Scientist: A phenylalanine on a surface loop marks this site on the xylanase from Rhodothermus marinus, the target of a 72-residue minibinder.

The target reads: LVANINGGFESTPAGVVTDLAEGVEGWDLNVGSSVTNPPVFEVLETSDAPEGNKVLAVTVNGVGNNPFNIQATALPVNVRPGVTYTYTIRARAEQDGAVVSFTVGNQSFDEYGRLHHQQITTEWQPFTFEFTVSDQETVIRAPIHFGYAANVGNTIYIDGLAIVDLAALEHHHHHH

The starting binder reads: MRRIYATFVIKRVPQDDGTTAVYAGFRVSVQEDDDPEPVVKEDGLEDIGDDPSEAAVQADIEEMLADVRALE

Predicted structure:
Amino acid sequence: LVANINGGFESTPAGVVTDLAEGVEGWDLNVGSSVTNPPVFEVLETSDAPEGNKVLAVTVNGVGNNPFNIQATALPVNVRPGVTYTYTIRARAEQDGAVVSFTVGNQSFDEYGRLHHQQITTEWQPFTFEFTVSDQETVIRAPIHFGYAANVGNTIYIDGLAIVDLAALEHHHHHH
Amino acid sequence: MRRIYATFVIKRVPQDDGTTAVYAGFRVSVQEDDDPEPVVKEDGLEDIGDDPSEAAVQADIEEMLADVRALE
């Protein structure tokens, strides 16, 4: 039912992530070469987690020229062509004033949706949107961009990414 | 022979409300000598507004080229 895997980071050992490409199942972490002071990605085991007992923490120490220079991308996200999905994730920051964008798109630069420049507060809050994949799409990506200057000196936490077929979700909620 | 590929993208997508969303970004990938496919080293696509400046686009291009030089 969920098109992505490991959206809550539960299958990843707790600790600082050193293998950005393969150290977190279901995610590709990336830092662009223009970033002056590299971020730290860490899977934290914590009772504060809104889902399960782990979260991904992204400490931003410096930024580059683009927000996507610091990103966590859910990949693969296995989809059915022409289907509408909901995207839901939870996020908070250590300090108010953090900014994050949540996006979905394919590997050919077709973007299916985004929540642009979302303000992240110190309280866990959900972020959600709907998107429809093209009639030829079977695998997509869901990049999250952290590389905003406002984030320097802050830690952003994410948890609970779930990309779910909207029709399946509506049948569950509409038939009470 | 190691090969470096770079692709720059600008997409202008008309919106239902009459505005145009403009996305810009790039991908840099490397194909190591005997690998059958390149490996993406850096990519991203960002909504840069409905009337982006030439300077914003140029800065993205310059970053892409700097990333290519860093891999050489």

How do they meet?

Colleague: That phenylalanine, target F109, lies against binder V9, R27 and L45. The binder's third strand runs along target Q71, R114 and R141, while its helix meets target S33, S34, N65 and N66. Every structure and binding effect here is computed, not measured.

Scientist: The first step combines D43→F/G44→F/D67→N, on strand 3 and the helix. What happens?

Colleague: A large predicted loss. Binder D43 originally forms a salt bridge with target R141, G44 skims target F68 and F109, and D67 hydrogen-bonds to target S33. The variant cannot be placed reliably. Lost charge pairing or crowding could be responsible, but the substitutions aren't separated.

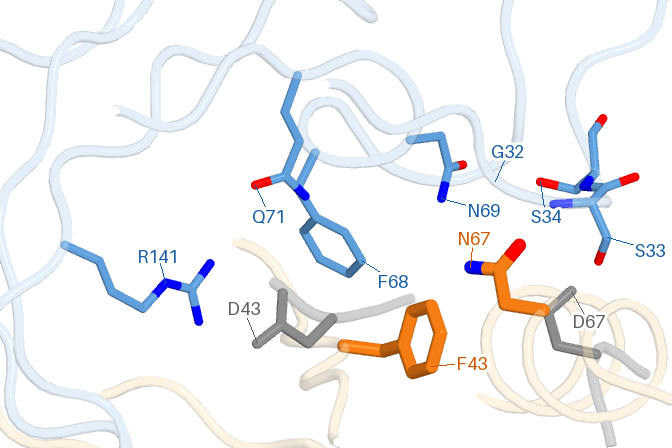
D43→F and D67→N overlaid on the earlier pose near target R141, Q71 and S33, with old side chains gray, new ones orange and target residues blue. Dashes in these pictures mark polar contacts in a single prediction; the discussion ignores those that don't recur across predictions.

Scientist: And D43→L alone?

Colleague: It is predicted to impair binding severely. Aspartate pairs with target R141 while its backbone bonds to target Q71; leucine leaves no dependable pose. The two are similar in size, so the negative charge probably matters.

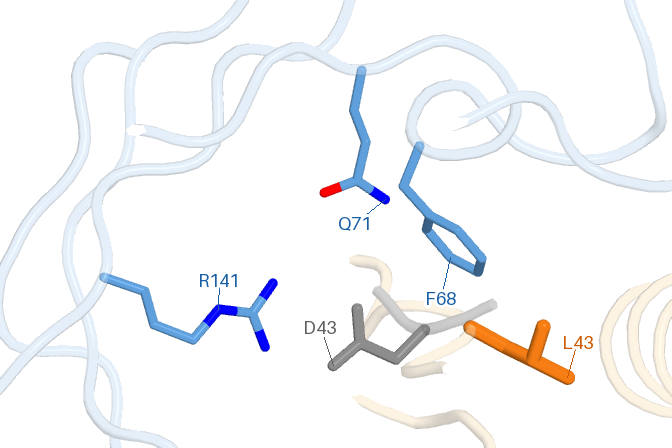
D43→L overlaid on the earlier pose beside target F68, Q71 and R141.

Scientist: What about D60→L, in the helix?

Colleague: That is predicted to be neutral, so the start remains the current lead. A hydrogen bond to target N66 gives way to packing against target F68, apparently an even trade.

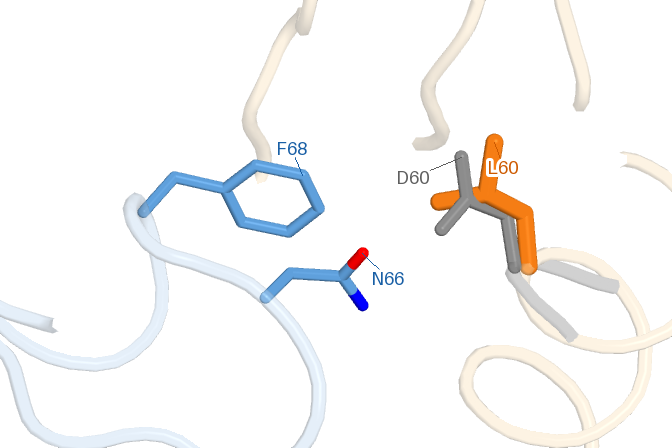
D60→L with target N66 and F68.

Scientist: How does V9→F/E42→S/E63→Y fare, across strand 1, strand 3 and the helix?

Colleague: Predicted binding is far weaker. Beforehand, V9 touches target F109, E42 bonds to target N69, and E63 bonds to target S34, N66 and N69. Afterward, the pose is uncertain. Bulky rings and a shortened side chain may disrupt that fit, though none can be singled out.

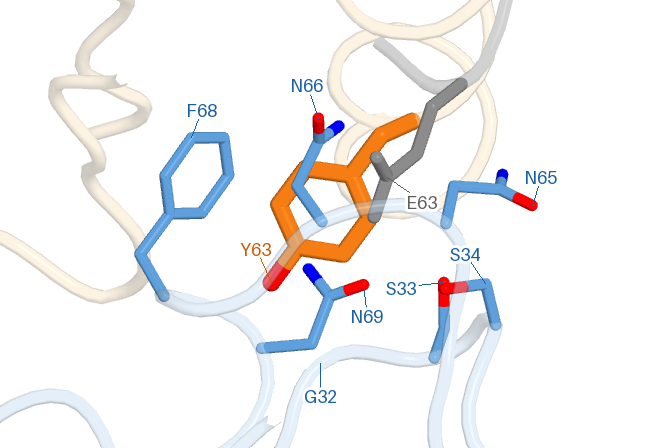
E63→Y among target S34, N65, N66 and N69.

Scientist: What does D67→V do in the helix?

Colleague: It is predicted to improve binding and enters the current lead. Valine gives up the hydrogen bond to target S33 and only grazes it. Binder E42 then leaves target N69 to engage the side chain and backbone of S33. Perhaps removing one carboxylate lets another hold that loop better.

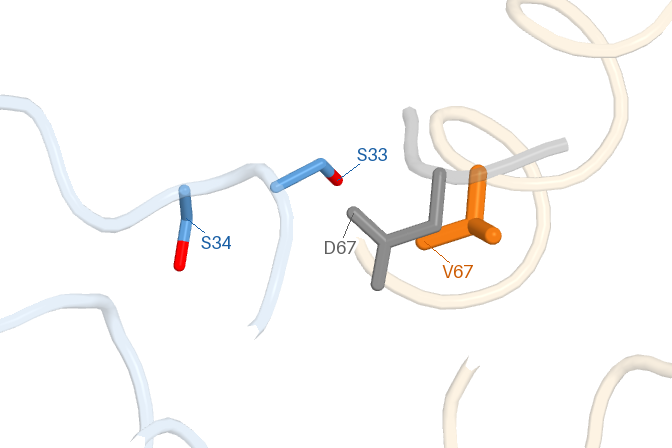
D67→V beside target S33 and S34.

Scientist: And F26→Q, on strand 2?

Colleague: This is predicted to be strongly deleterious. F26 rests against target F68, and with glutamine no convincing pose emerges. In this background, the aromatic contact seems important.

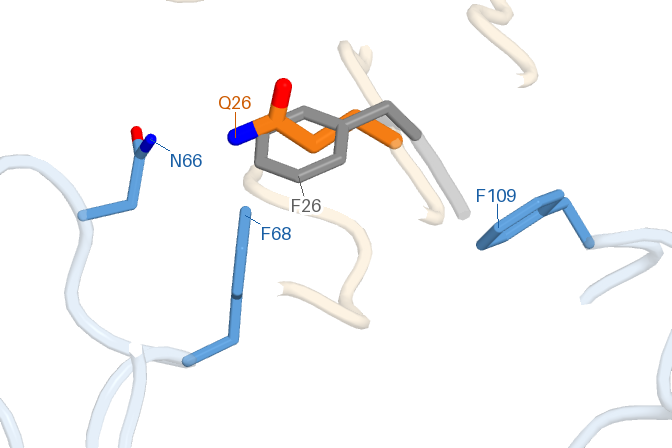
F26→Q near target N66, F68 and F109.

Scientist: What comes of L45→S, on strand 3?

Colleague: Predicted binding is weaker. Serine still touches target F109, but leucine's backbone hydrogen bond to target R114 disappears. Binder E42 also stops packing against target S33, and a new contact between binder Y23 and target E111 apparently cannot compensate.

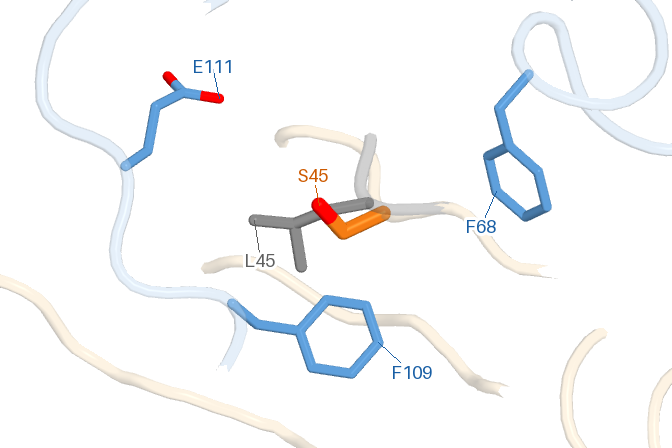
L45→S with target F68, F109 and E111.

Scientist: How about F26→Q/D60→Q/E63→P, spanning strand 2 and the helix?

Colleague: A predicted gain, and all three join the current lead. Q26 only brushes target F68, and Q60 keeps the bond to target N66. P63 gives up glutamate's bonds to target N66 and N69, but stays against target N65 and adds a backbone bond to it.

Elsewhere, binder K41 pairs backbones with target S33, K11 shifts its bond from the backbone of target F109 to that of S108, and Y23 meets target E111, while E42 loses some packing. This resettling may explain why F26→Q is now tolerated, but no single substitution earns the credit.

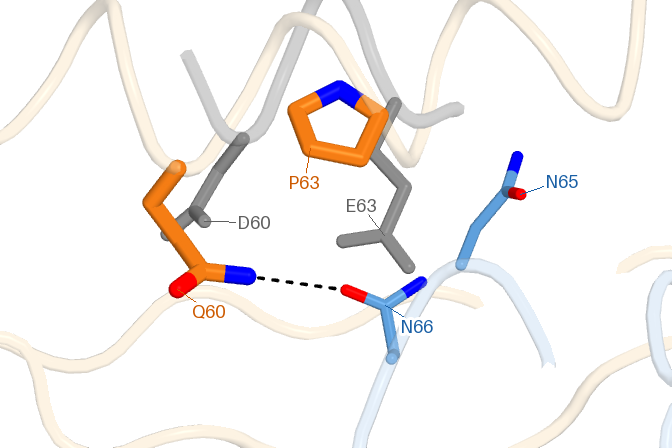
E63→P and D60→Q by target N65 and N66, with the old binder overlaid on the new pose.

Scientist: What follows from D47→Y, on strand 3?

Colleague: It is predicted to be beneficial and is carried forward. Aspartate touches target R114 but sits near target E111, another negative charge. Tyrosine lies against both R114 and target H116. Relieved repulsion and the ring's broad surface could each contribute.

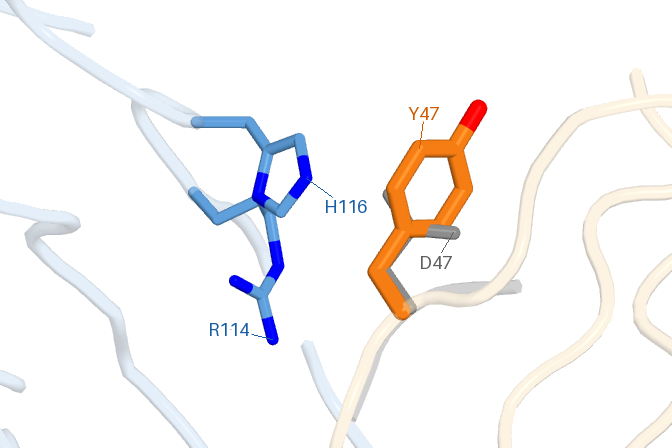
D47→Y with target R114 and H116.

Scientist: And next door, E46→P?

Colleague: Far inferior by the score. E46 lies against target P67 and F68, whereas the proline variant has no trustworthy placement. Proline restricts the backbone and lacks an amide hydrogen, so it may distort the strand.

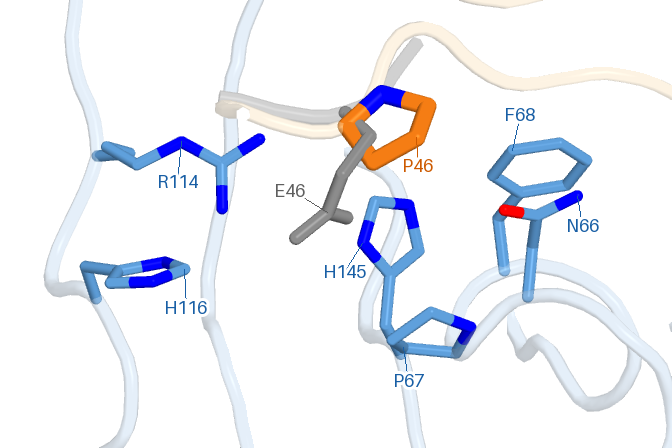
E46→P near target P67, F68 and R114.

Scientist: What is the effect of K11→R, on strand 1?

Colleague: Predicted binding is essentially unchanged, and lysine stays. Both residues form a salt bridge with target D110, touch F109 and bond to the S108 backbone. Arginine's added bond to the target F109 backbone brings no evident advantage.

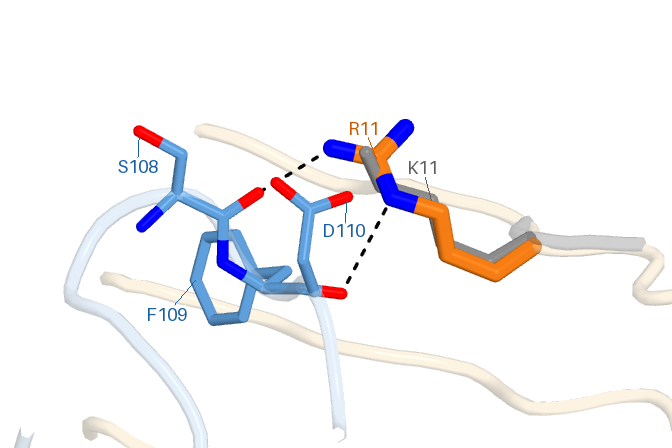
K11→R beside target S108, F109 and D110.

Scientist: And R27→Q, on strand 2?

Colleague: A steep predicted loss. R27 bonds to the backbone of target Q107 and lies along F109; glutamine yields no reliable pose. Arginine's reach and flat guanidinium group seem to outweigh its proximity to the positive target R141.

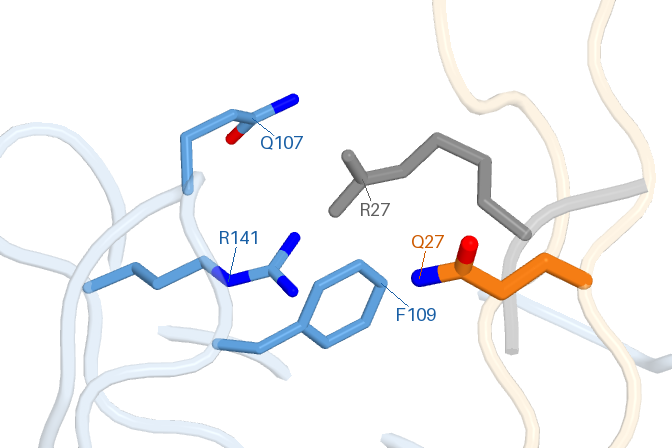
R27→Q overlaid on the earlier pose with target Q107, F109 and R141.

Scientist: Take V9→Y/L45→F/A66→L, on strands 1 and 3 and the helix. What results?

Colleague: Together they are predicted to impair binding greatly. Both new rings keep contact with target F109, and F45 reaches target E111, but its backbone bond to R114 is gone. L66 lacks even alanine's faint touch on target N65, and binder E46 leaves target P67. Crowding around F109 is plausible, though not isolated.

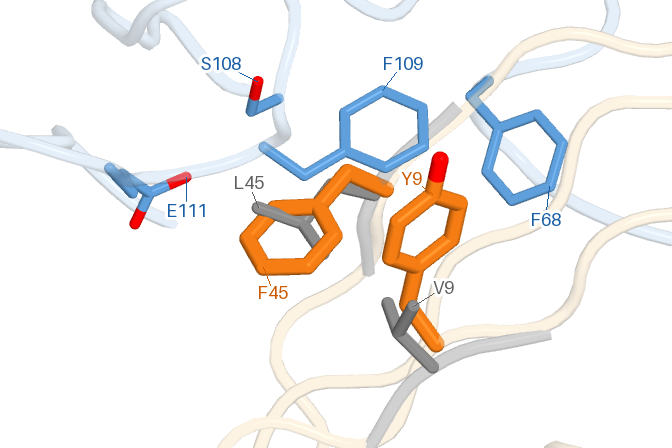
L45→F and V9→Y around target F109 and E111.

Scientist: What about L45→P?

Colleague: Predicted binding is much weaker. Packing against target F109 survives, but the backbone bond to target R114 is again lost, as is binder E42's bond to the backbone of target S34. The strand's geometry probably counts for more than simply touching F109.

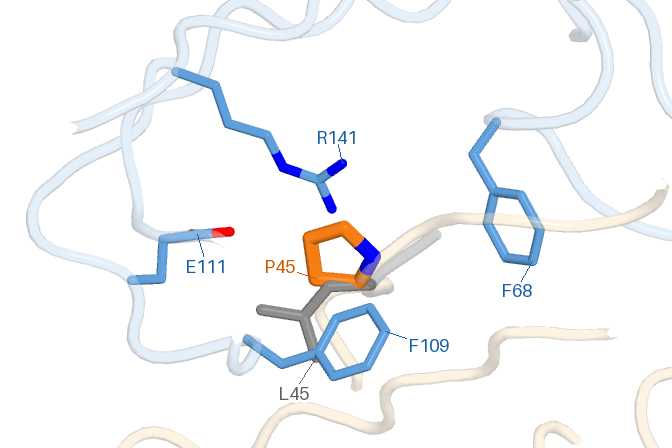
L45→P near target F68, F109 and R141.

Scientist: How does K41→S/E42→Q/L45→V compare, all on strand 3?

Colleague: This step is predicted to be neutral and isn't kept. S41 preserves the backbone pairing with target S33 and adds a hydrogen bond to it. Q42 lets go of target G32, S33 and S34, retaining N69. V45 keeps both the packing against target F109 and the backbone bond to R114, which may be why it is tolerated.

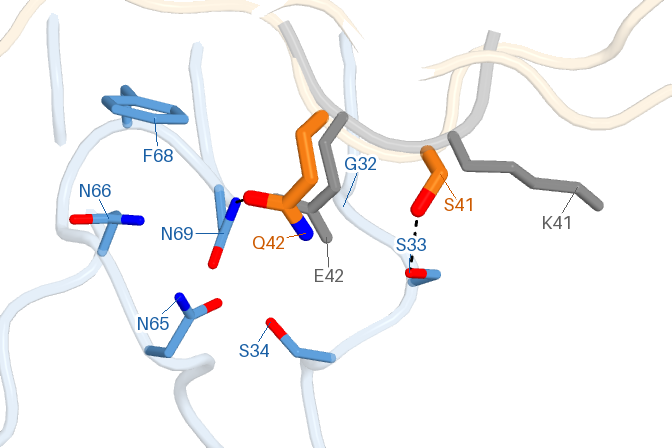
E42→Q and K41→S by target S33, S34 and N69.

Scientist: And A66→S, in the helix?

Colleague: No appreciable predicted change, so alanine remains. Either residue scarcely reaches target N65, suggesting a peripheral position.

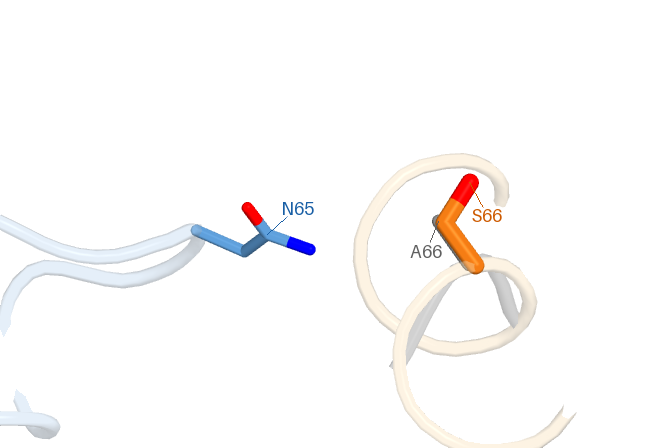
A66→S beside target N65.

Scientist: Which design ranks highest overall?

Colleague: The one carrying F26→Q/D47→Y/D60→Q/E63→P/D67→V. Its predicted binding is far stronger than the start's, and its interface is modelled with confidence.

Its sequence is: MRRIYATFVIKRVPQDDGTTAVYAGQRVSVQEDDDPEPVVKEDGLEYIGDDPSEAAVQAQIEPMLAVVRALE

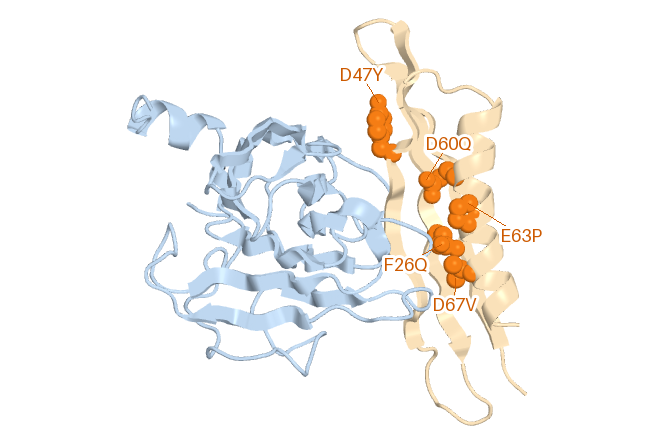
The whole final complex, with the target pale blue, the binder pale orange and side chains that differ from the start as orange spheres.

Scientist: So what does this target want from a binder?

Colleague: The predictions favor surrounding target F109 with aliphatic side chains at binder positions 9 and 45, arginine at 27, and a positive residue at 11 to pair with target D110. On strand 3, they favor aspartate at 43 facing target R141, leucine or perhaps valine at 45 with its backbone bonded to target R114, and tyrosine over aspartate at 47, against target R114 and H116.

At the polar loops, they favor valine over aspartate at 67, with binder 41 and 42 engaging target S33. Q60 and P63 suit target N66 and N65, though only as a set with Q26; without those helix changes, phenylalanine is preferred at 26.

They argue against hydrophobic residues at 43, glutamine at 27, serine at 45, proline at 45 or 46 and, less certainly, aromatic rings at 9 and 45.